# Mutating a nanobody against a cupin domain

Our target is a cupin type-2 domain-containing protein from Pseudomonadota.

Target sequence: MLVGYIHKPKGTGARMHTHPNEQFNFVLKGTLHGSVDGHDFVAPQGTLIYIPADTPHTISATQEEDVIFLAIKDLSHGIIGTAVDGTMDGALYDPGFEPGATKA

Starting nanobody, numbered sequentially rather than by an antibody scheme: QVQLQESGGGLVQAGGSLRLSCAASGNLSNILFMGWYRQAPGKEREFVAGIILGVIILYADSVKGRFTISRDNAKNTVYLQMNSLKPEDTAVYYCAVQDPTRAGSGKLSEYWGQGTQVTVSS

The predicted pose of the binder on its target:
Amino acid sequence: MLVGYIHKPKGTGARMHTHPNEQFNFVLKGTLHGSVDGHDFVAPQGTLIYIPADTPHTISATQEEDVIFLAIKDLSHGIIGTAVDGTMDGALYDPGFEPGATKA
Amino acid sequence: QVQLQESGGGLVQAGGSLRLSCAASGNLSNILFMGWYRQAPGKEREFVAGIILGVIILYADSVKGRFTISRDNAKNTVYLQMNSLKPEDTAVYYCAVQDPTRAGSGKLSEYWGQGTQVTVSS
């Protein structure tokens, strides 16, 4: 099990992507926006978001404030994701799980 | 279905302590999260403390070092030990459980207790 402390600056998002690991995001500060399996969400502090295995998803912070969240991901399938838009076939790390993305 | 029963609220002087309990019953096989939230009059409900996947313990910054969350697996009960209480801790405290049995769209099944009043006098 991998746990990441993610600081997402205001106005940033990530590409829609999938990965084989199920993942949980718990919002610590601010409000996390995103989509899981085509369903949009708005997640304020104290919200737990579940991303099932192999499910298209994206997350973002608004232009108004940063968001901080805890990302919890199982490692039985590694940490490599696949971009939904067909870019890059190599390693695509989720925010906070990149090599060298430690200690926030 | 999951049912939650809270207890342990009350009136206490500043600097005092209370211990809240939340007993869960029903279909508990897939509980992902158990935790505490609070809501003061005129304010939004805010996260206090929680246990994710039975092992990851989280606290809001405002209570860190003063509150301790724990659980008794045999009783399916989560406790919130609240020490060094301040008037700002006055709120209705809610126990919550989140369960992924209907997860598939980013939303978990949520179950909430009725709430227990904590009043800290100055």
């Amino acid at each position: 099990m991998l746990v990441g402390y993610i600081h997402k600056p205001k106005g940033t998002g990530a590409r829609m992507h999938t990965h084989p690991n199920e993942q949980f995001n718990f919002v610590l500060k601010g409000t996390l926006h995103g989509s899981v399996d085509g369903h949009d969400f708005v997640a304020p502090q104290g919200t737990l978001i579940y991303i099932p295995a192999d499910t298209p998803h994206t997350i973002s912070a608004t232009q108004e404030e940063d968001v901080i969240f805890l990302a919890i991901k199982d490692l039985s399938h590694g940490i490599i994701g696949t971009a939904v838009d067909g870019t890059m076939d190599g390693a695509l790390y989720d925010p906070g799980f990149e090599p060298g993305a430690t200690k926030a | 279905q999951v049912q939650l029963q809270e207890s342990g609220g009350g009136l206490v002087q500043a600097g005092g302590s209370l211990r809240l309990s939340c007993a869960a019953s029903g279909n508990l096989s897939n509980i992902l999260f158990m935790g505490w939230y609070r809501q003061a009059p005129g304010k939004e409900r805010e996260f206090v403390a929680g246990i994710i996947l039975g092992v990851i313990i989280l606290y809001a910054d405002s209570v860190k070092g003063r509150f301790t969350i724990s659980r008794d697996n045999a009783k399916n009960t989560v406790y919130l030990q609240m020490n060094s209480l301040k008037p700002e801790d006055t709120a209705v405290y809610y126990c919550a459980v989140q369960d992924p049995t209907r997860a598939g769209s980013g939303k978990l099944s949520e179950y909430w207790g009725q709430g227990t009043q904590v009043t800290v006098s100055s």

Every structure and every effect on binding described here comes from computation, not from measurement.

## F33K and L108M

We begin with F33K in the nanobody's CDR1 and L108M in CDR3, and predicted binding is reduced. One swaps an aromatic ring for a positive charge, the other a branched side chain for a flexible one. Neither the starting design nor this variant docks convincingly, so contacts cannot tell us why. The starting design remains the parent sequence, the one we build on and compare against.

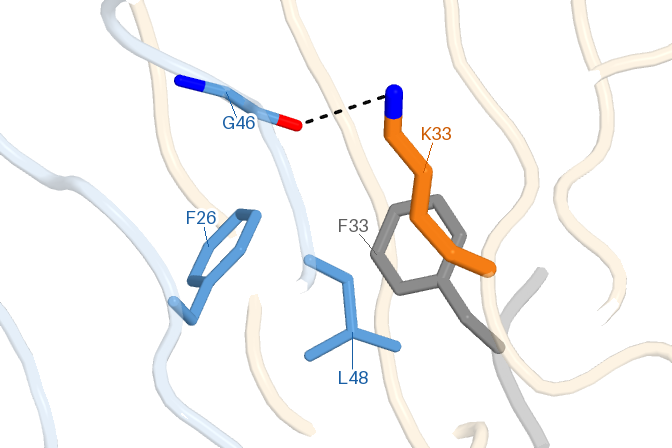
F33K near target F26, G46 and L48, with the old side chain gray, the new one orange and target residues blue. Dashes in these pictures mark polar contacts in a single prediction; a bond that most other predictions lack is treated as absent in the text.

## I56P and S105W

Combining I56P in CDR2 with S105W in CDR3 is predicted to weaken binding. Proline restricts the backbone and tryptophan adds considerable bulk, but with the nanobody's placement still uncertain, we cannot blame either. We keep neither mutation.

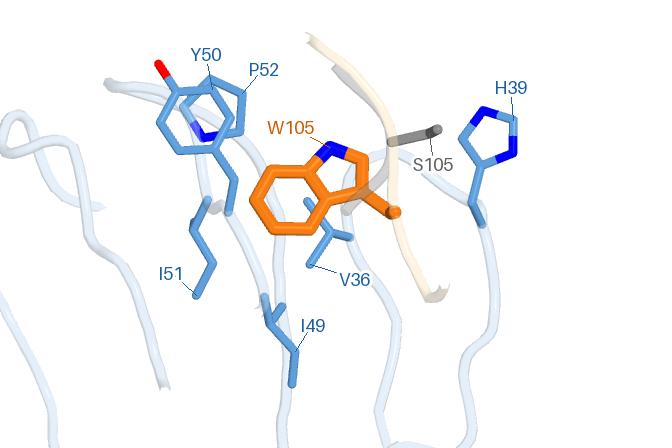
S105W with target V36, H39, I49, Y50, I51 and P52.

## P100V and G104N

With P100V and G104N, both in CDR3, predicted binding is essentially unchanged. Removing a proline frees the backbone, while replacing a glycine tends to restrain it. No reliable binding arrangement emerges, and the parent sequence stays.

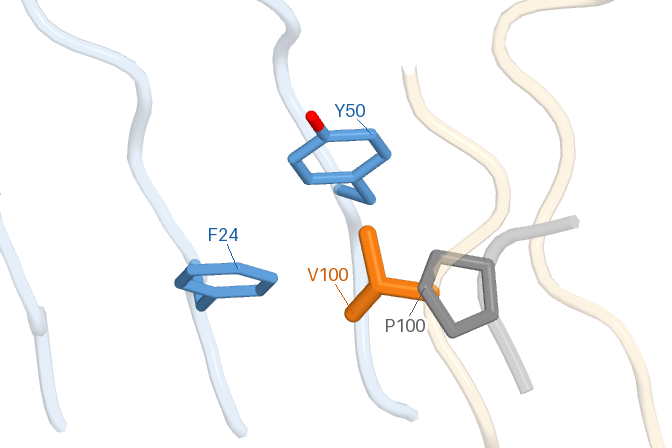
P100V beside target F24 and Y50.

## S105T and G106T

Next come S105T and G106T, which are expected neither to help nor to hurt. Neither of these CDR3 threonines keeps in consistent touch with the target, which fits the lack of effect. We leave them behind.

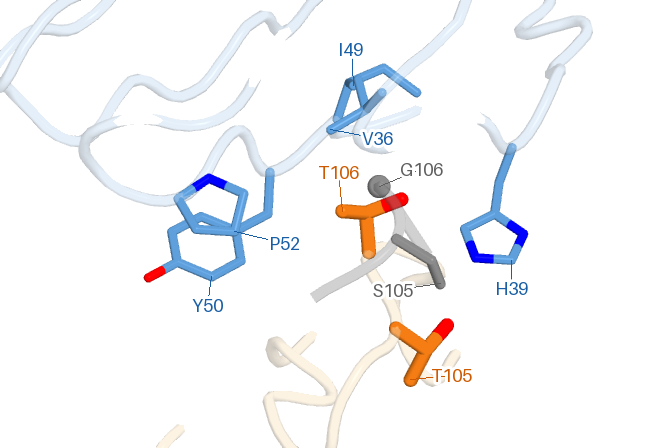
S105T and G106T with target V36, H39, I49, Y50 and P52.

## L58F and G104S

The variant carrying L58F in CDR2 and G104S in CDR3 is predicted to bind about as well as the parent sequence. It offers a larger hydrophobic side chain and a new hydroxyl, but the model cannot settle where they sit. Neither is retained.

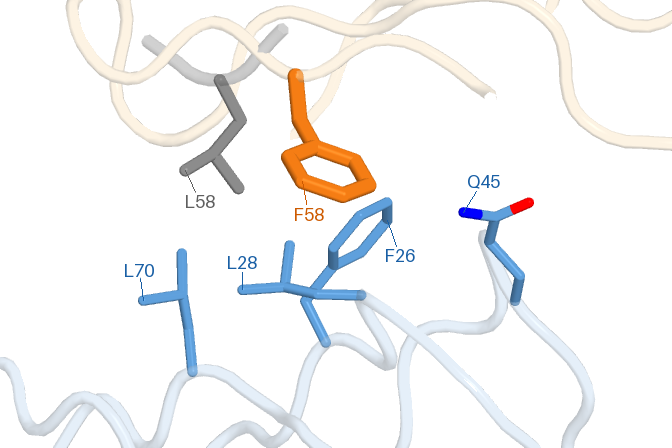
L58F among target F26, L28, Q45 and L70.

## L53T and G104D

Pairing L53T in CDR2 with G104D in CDR3 gives a poorer predicted binder. Both make the nanobody more polar, and aspartate adds a negative charge. There is again no trustworthy docked structure to explain the loss, and we discard the pair.

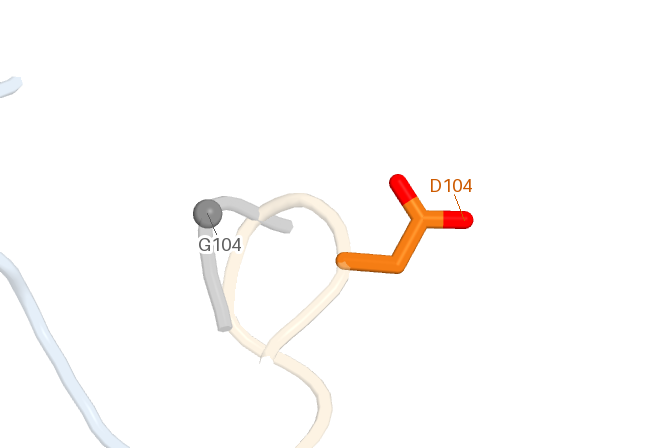
G104D, with the old binder laid onto the new pose and no target residue close enough to draw.

## A103R and G104R

Now take A103R and G104R in CDR3, which are predicted to strengthen binding. Where the parent sequence has no dependable placement, we can now read an interface. The nanobody's R103 forms salt bridges with target E22 and D74 and lies against target E22 and Y50, while its R104 makes no lasting contact.

Arginine suits such a spot, with a charged tip for the acids and a long stem for the ring. That suggests R103 matters more, although the mutations arrive together. This variant becomes the parent sequence.

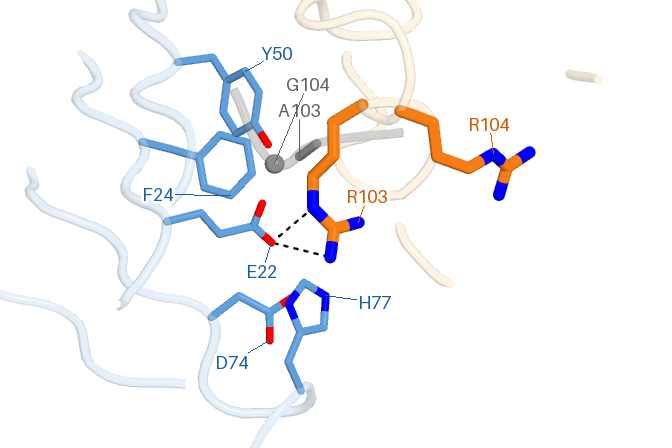
A103R and G104R with target E22, F24, Y50, D74 and H77, the old binder laid onto the new pose.

## R103L and L108W

R103L together with L108W is expected to hurt, and the docking becomes uncertain again. Leucine cannot make the salt bridges of the nanobody's R103. Its L108 rests on target F24, L48 and Y50 in the parent sequence, where tryptophan may be too large. Either could be responsible, and we keep neither.

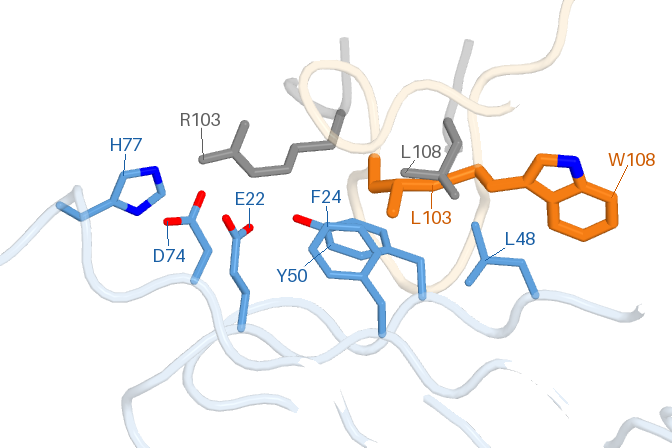
R103L and L108W with target E22, F24, L48, Y50, D74 and H77, the variant laid onto the earlier pose.

## I56T and P100R

For I56T with P100R, predicted binding is about the same. Nanobody position 100 leaves target F24 and, as arginine, forms a salt bridge with target E22 while packing against and hydrogen bonding to target Y50. The smaller T56 only grazes target L70, which isoleucine packs against.

The nanobody also shifts. Its Y37, F47 and I52 reach target G46, F26 and L48 respectively, while its L32 loses target L48 and its L53 loses target V3 and I72. Gains and losses seem to cancel, so the parent sequence stands.

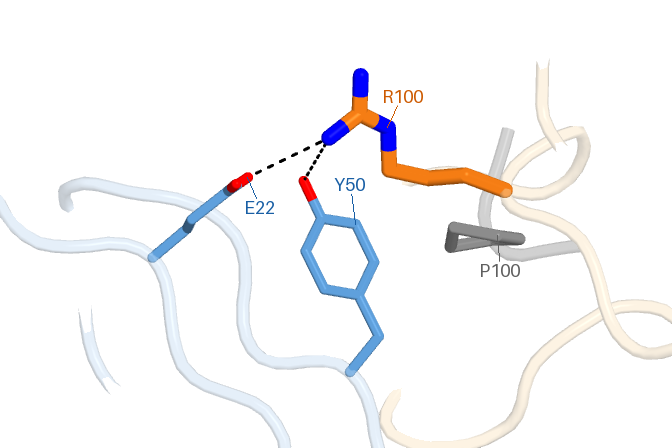
P100R with target E22 and Y50, the old binder laid onto the new pose.

## L32V and P100L

The variant with L32V in CDR1 and P100L in CDR3 is predicted to bind far better. Nanobody L32 touches target F24, L48 and I72, whereas the shorter valine keeps only F24. At position 100, proline on target F24 gives way to leucine on target Y50.

The nanobody repositions, bringing its Y37 onto target G46, F47 onto target F26 and I52 onto target I72. Its L53 lets go of target V3 and I72, and its Q98 of target L48. Perhaps the pair lets it seat better on the hydrophobic strands, but the previous variant gains similar framework contacts without benefit, so those alone are no explanation. We adopt both mutations in the parent sequence.

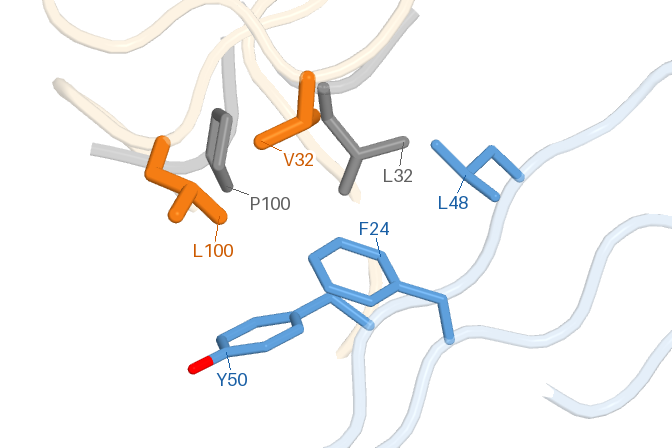
L32V and P100L with target F24, L48 and Y50, the old binder laid onto the new pose.

## S105L and L108S

Predicted binding falls with S105L and L108S. Nanobody position 105 touches target H39 either way. At 108, however, leucine covers target L48 and Y50, while serine scarcely reaches L48, and the nanobody moves. Lost hydrophobic packing is the likelier cause, and we drop both mutations.

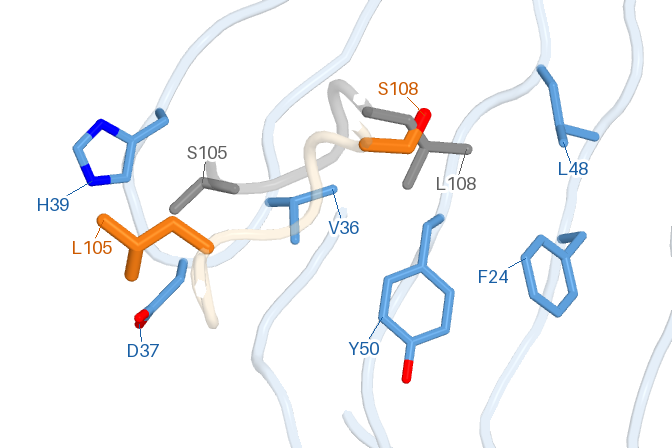
S105L and L108S with target F24, V36, D37, H39, L48 and Y50.

## R103A and S105Y

R103A with S105Y leaves predicted binding unchanged. In the current parent sequence, nanobody R103 leans on target Y50 without its earlier salt bridges, and alanine gives up most of that contact. Tyrosine at 105 extends from target H39 to D37. Elsewhere, nanobody F33 gains target L48 and nanobody F47 loses target Q45. This may be an even trade, and we do not carry it forward.

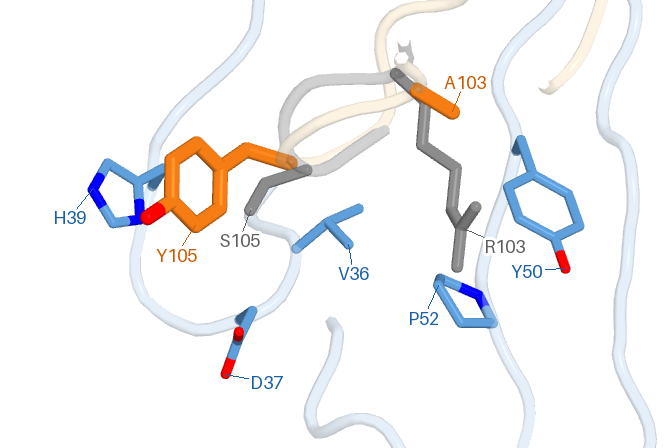
R103A and S105Y with target V36, D37, H39, Y50 and P52.

## L53Y and L58Y

Introducing L53Y and L58Y in CDR2 yields a much poorer predicted binder. Nanobody Y53 keeps target F24 and adds M1 and I72, and nanobody I56 picks up target V3. But position 58, where leucine nestles among target F26, L28 and L70, holds only L28 as tyrosine.

Notice that new contacts need not mean a better fit. A rigid ring with a polar tip may suit that hydrophobic patch badly, though we cannot separate the two mutations. Both leucines stay.

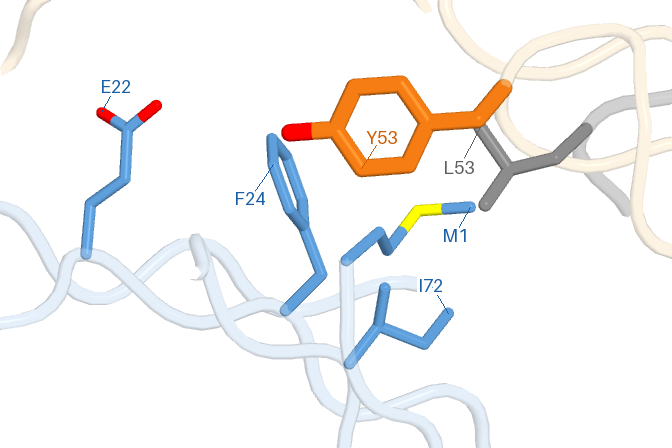
L53Y with target M1, E22, F24 and I72.

## V32L and R103A

V32L and R103A together are predicted to weaken binding sharply. Nanobody L32 adds target L48 to its contact with F24, while A103 drifts off target Y50. The nanobody shifts, its Q98 regains target L48, and its G106 loses a backbone-to-backbone hydrogen bond with target Y50.

Since R103A is tolerated alongside S105Y, suspicion falls on the longer side chain at 32, which may push the nanobody out of position. Still, that tyrosine could have masked a cost of alanine. The parent sequence is unaltered.

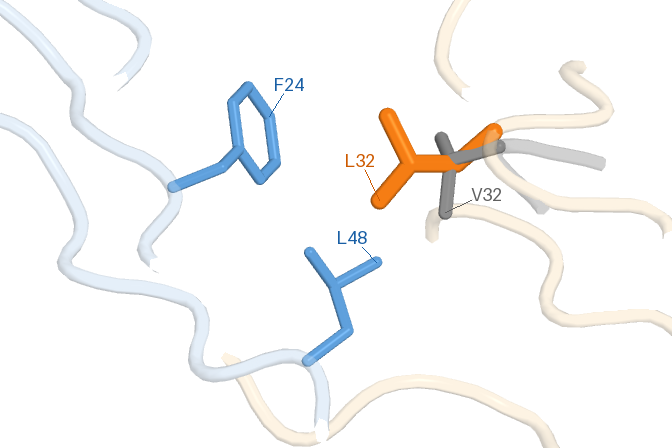
V32L beside target F24 and L48.

## L58M and R103N

With L58M and R103N, the nanobody is predicted to bind worse. Methionine retains target F26 and L28 but misses L70, and asparagine no longer holds target Y50 as arginine does. Each mutation gives up some packing, so either may contribute, and neither is kept.

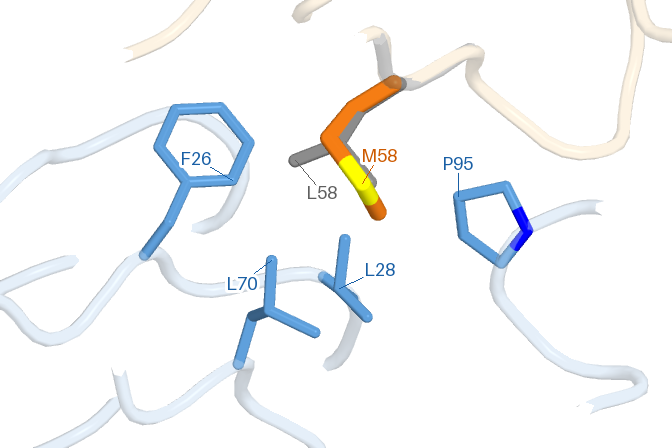
L58M with target F26, L28, L70 and P95.

## F33Y and L100K

F33Y with L100K makes little difference to predicted binding. Nanobody Y33 preserves the contact with target F26 and adds L48. Its K100 stays on target Y50 and forms a salt bridge with target E22, while its R103 gains target P52 and its S105 target F41.

The contacts do not explain the flat result, although an exposed salt bridge often barely repays the cost of displacing water. We stay with the parent sequence.

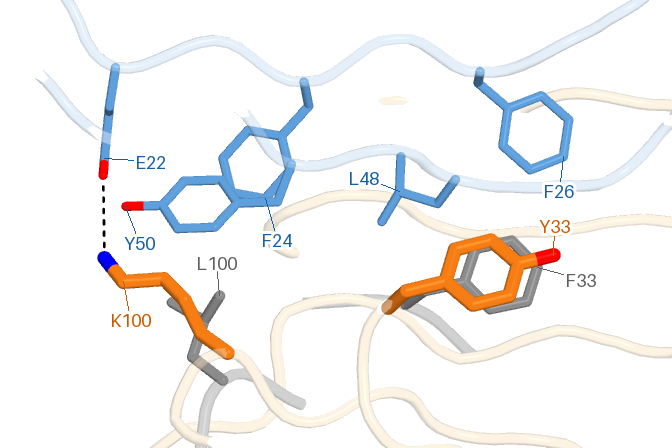
F33Y and L100K with target E22, F24, F26, L48 and Y50.

## F33Y and G106S

When F33Y is paired with G106S, predicted binding is improved. Nanobody Y33 again spans target F26 and L48. At 106, glycine's backbone hydrogen bond with target Y50 is replaced by serine packing against target V36 and P52. Nanobody R103 now makes a backbone hydrogen bond to target Y50 and recovers its salt bridge with target E22.

Serine may settle CDR3 into a more favorable shape, but neither mutation is tested alone. We keep both.

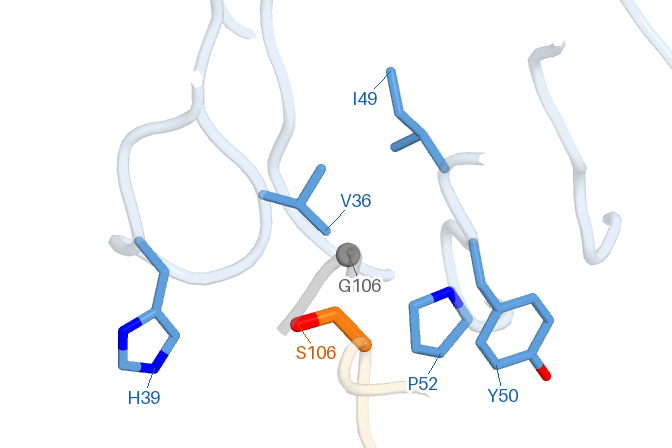
G106S with target V36, H39, I49, Y50 and P52.

## What this target wants

That variant is our best overall, carrying L32V, F33Y, P100L, A103R, G104R and G106S. It is predicted to bind far better than the starting nanobody, with moderate confidence in the modelled interface.

Final sequence: QVQLQESGGGLVQAGGSLRLSCAASGNLSNIVYMGWYRQAPGKEREFVAGIILGVIILYADSVKGRFTISRDNAKNTVYLQMNSLKPEDTAVYYCAVQDLTRRRSSKLSEYWGQGTQVTVSS

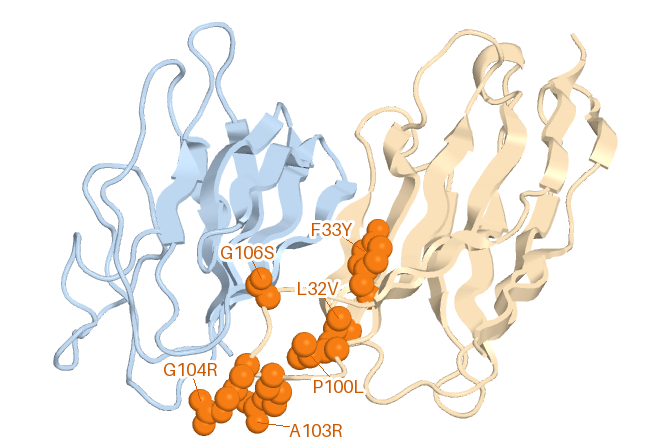
The final complex, with the target pale blue, the nanobody pale orange and side chains that differ from the start as orange spheres.

The predictions favor well-fitted hydrophobic cover for the target's strands. On the nanobody, that means compact V32 and L53 against target F24, aromatic Y33 over target F26 and L48, and I52 and I56 on target I72. Leucine at 58 fits target F26, L28 and L70. The framework joins in, with F47 on target F26, Q45 and G46, Y37 hydrogen bonding to the target's G46 backbone, and D61 pairing with target K29.

In CDR3, the predictions favor leucines at 100 and 108 against target Y50, a small serine at 106 beside target V36 and P52, and arginine at 103 reaching target E22. A positive charge at 100 brings no net predicted gain in the pairs tried.

Because every mutation comes with a partner, the warnings are inferences. The predictions lean against lengthening nanobody position 32, putting tyrosines at 53 and 58 together, or replacing L108. Here, how the nanobody sits appears to matter more than how many residues it touches.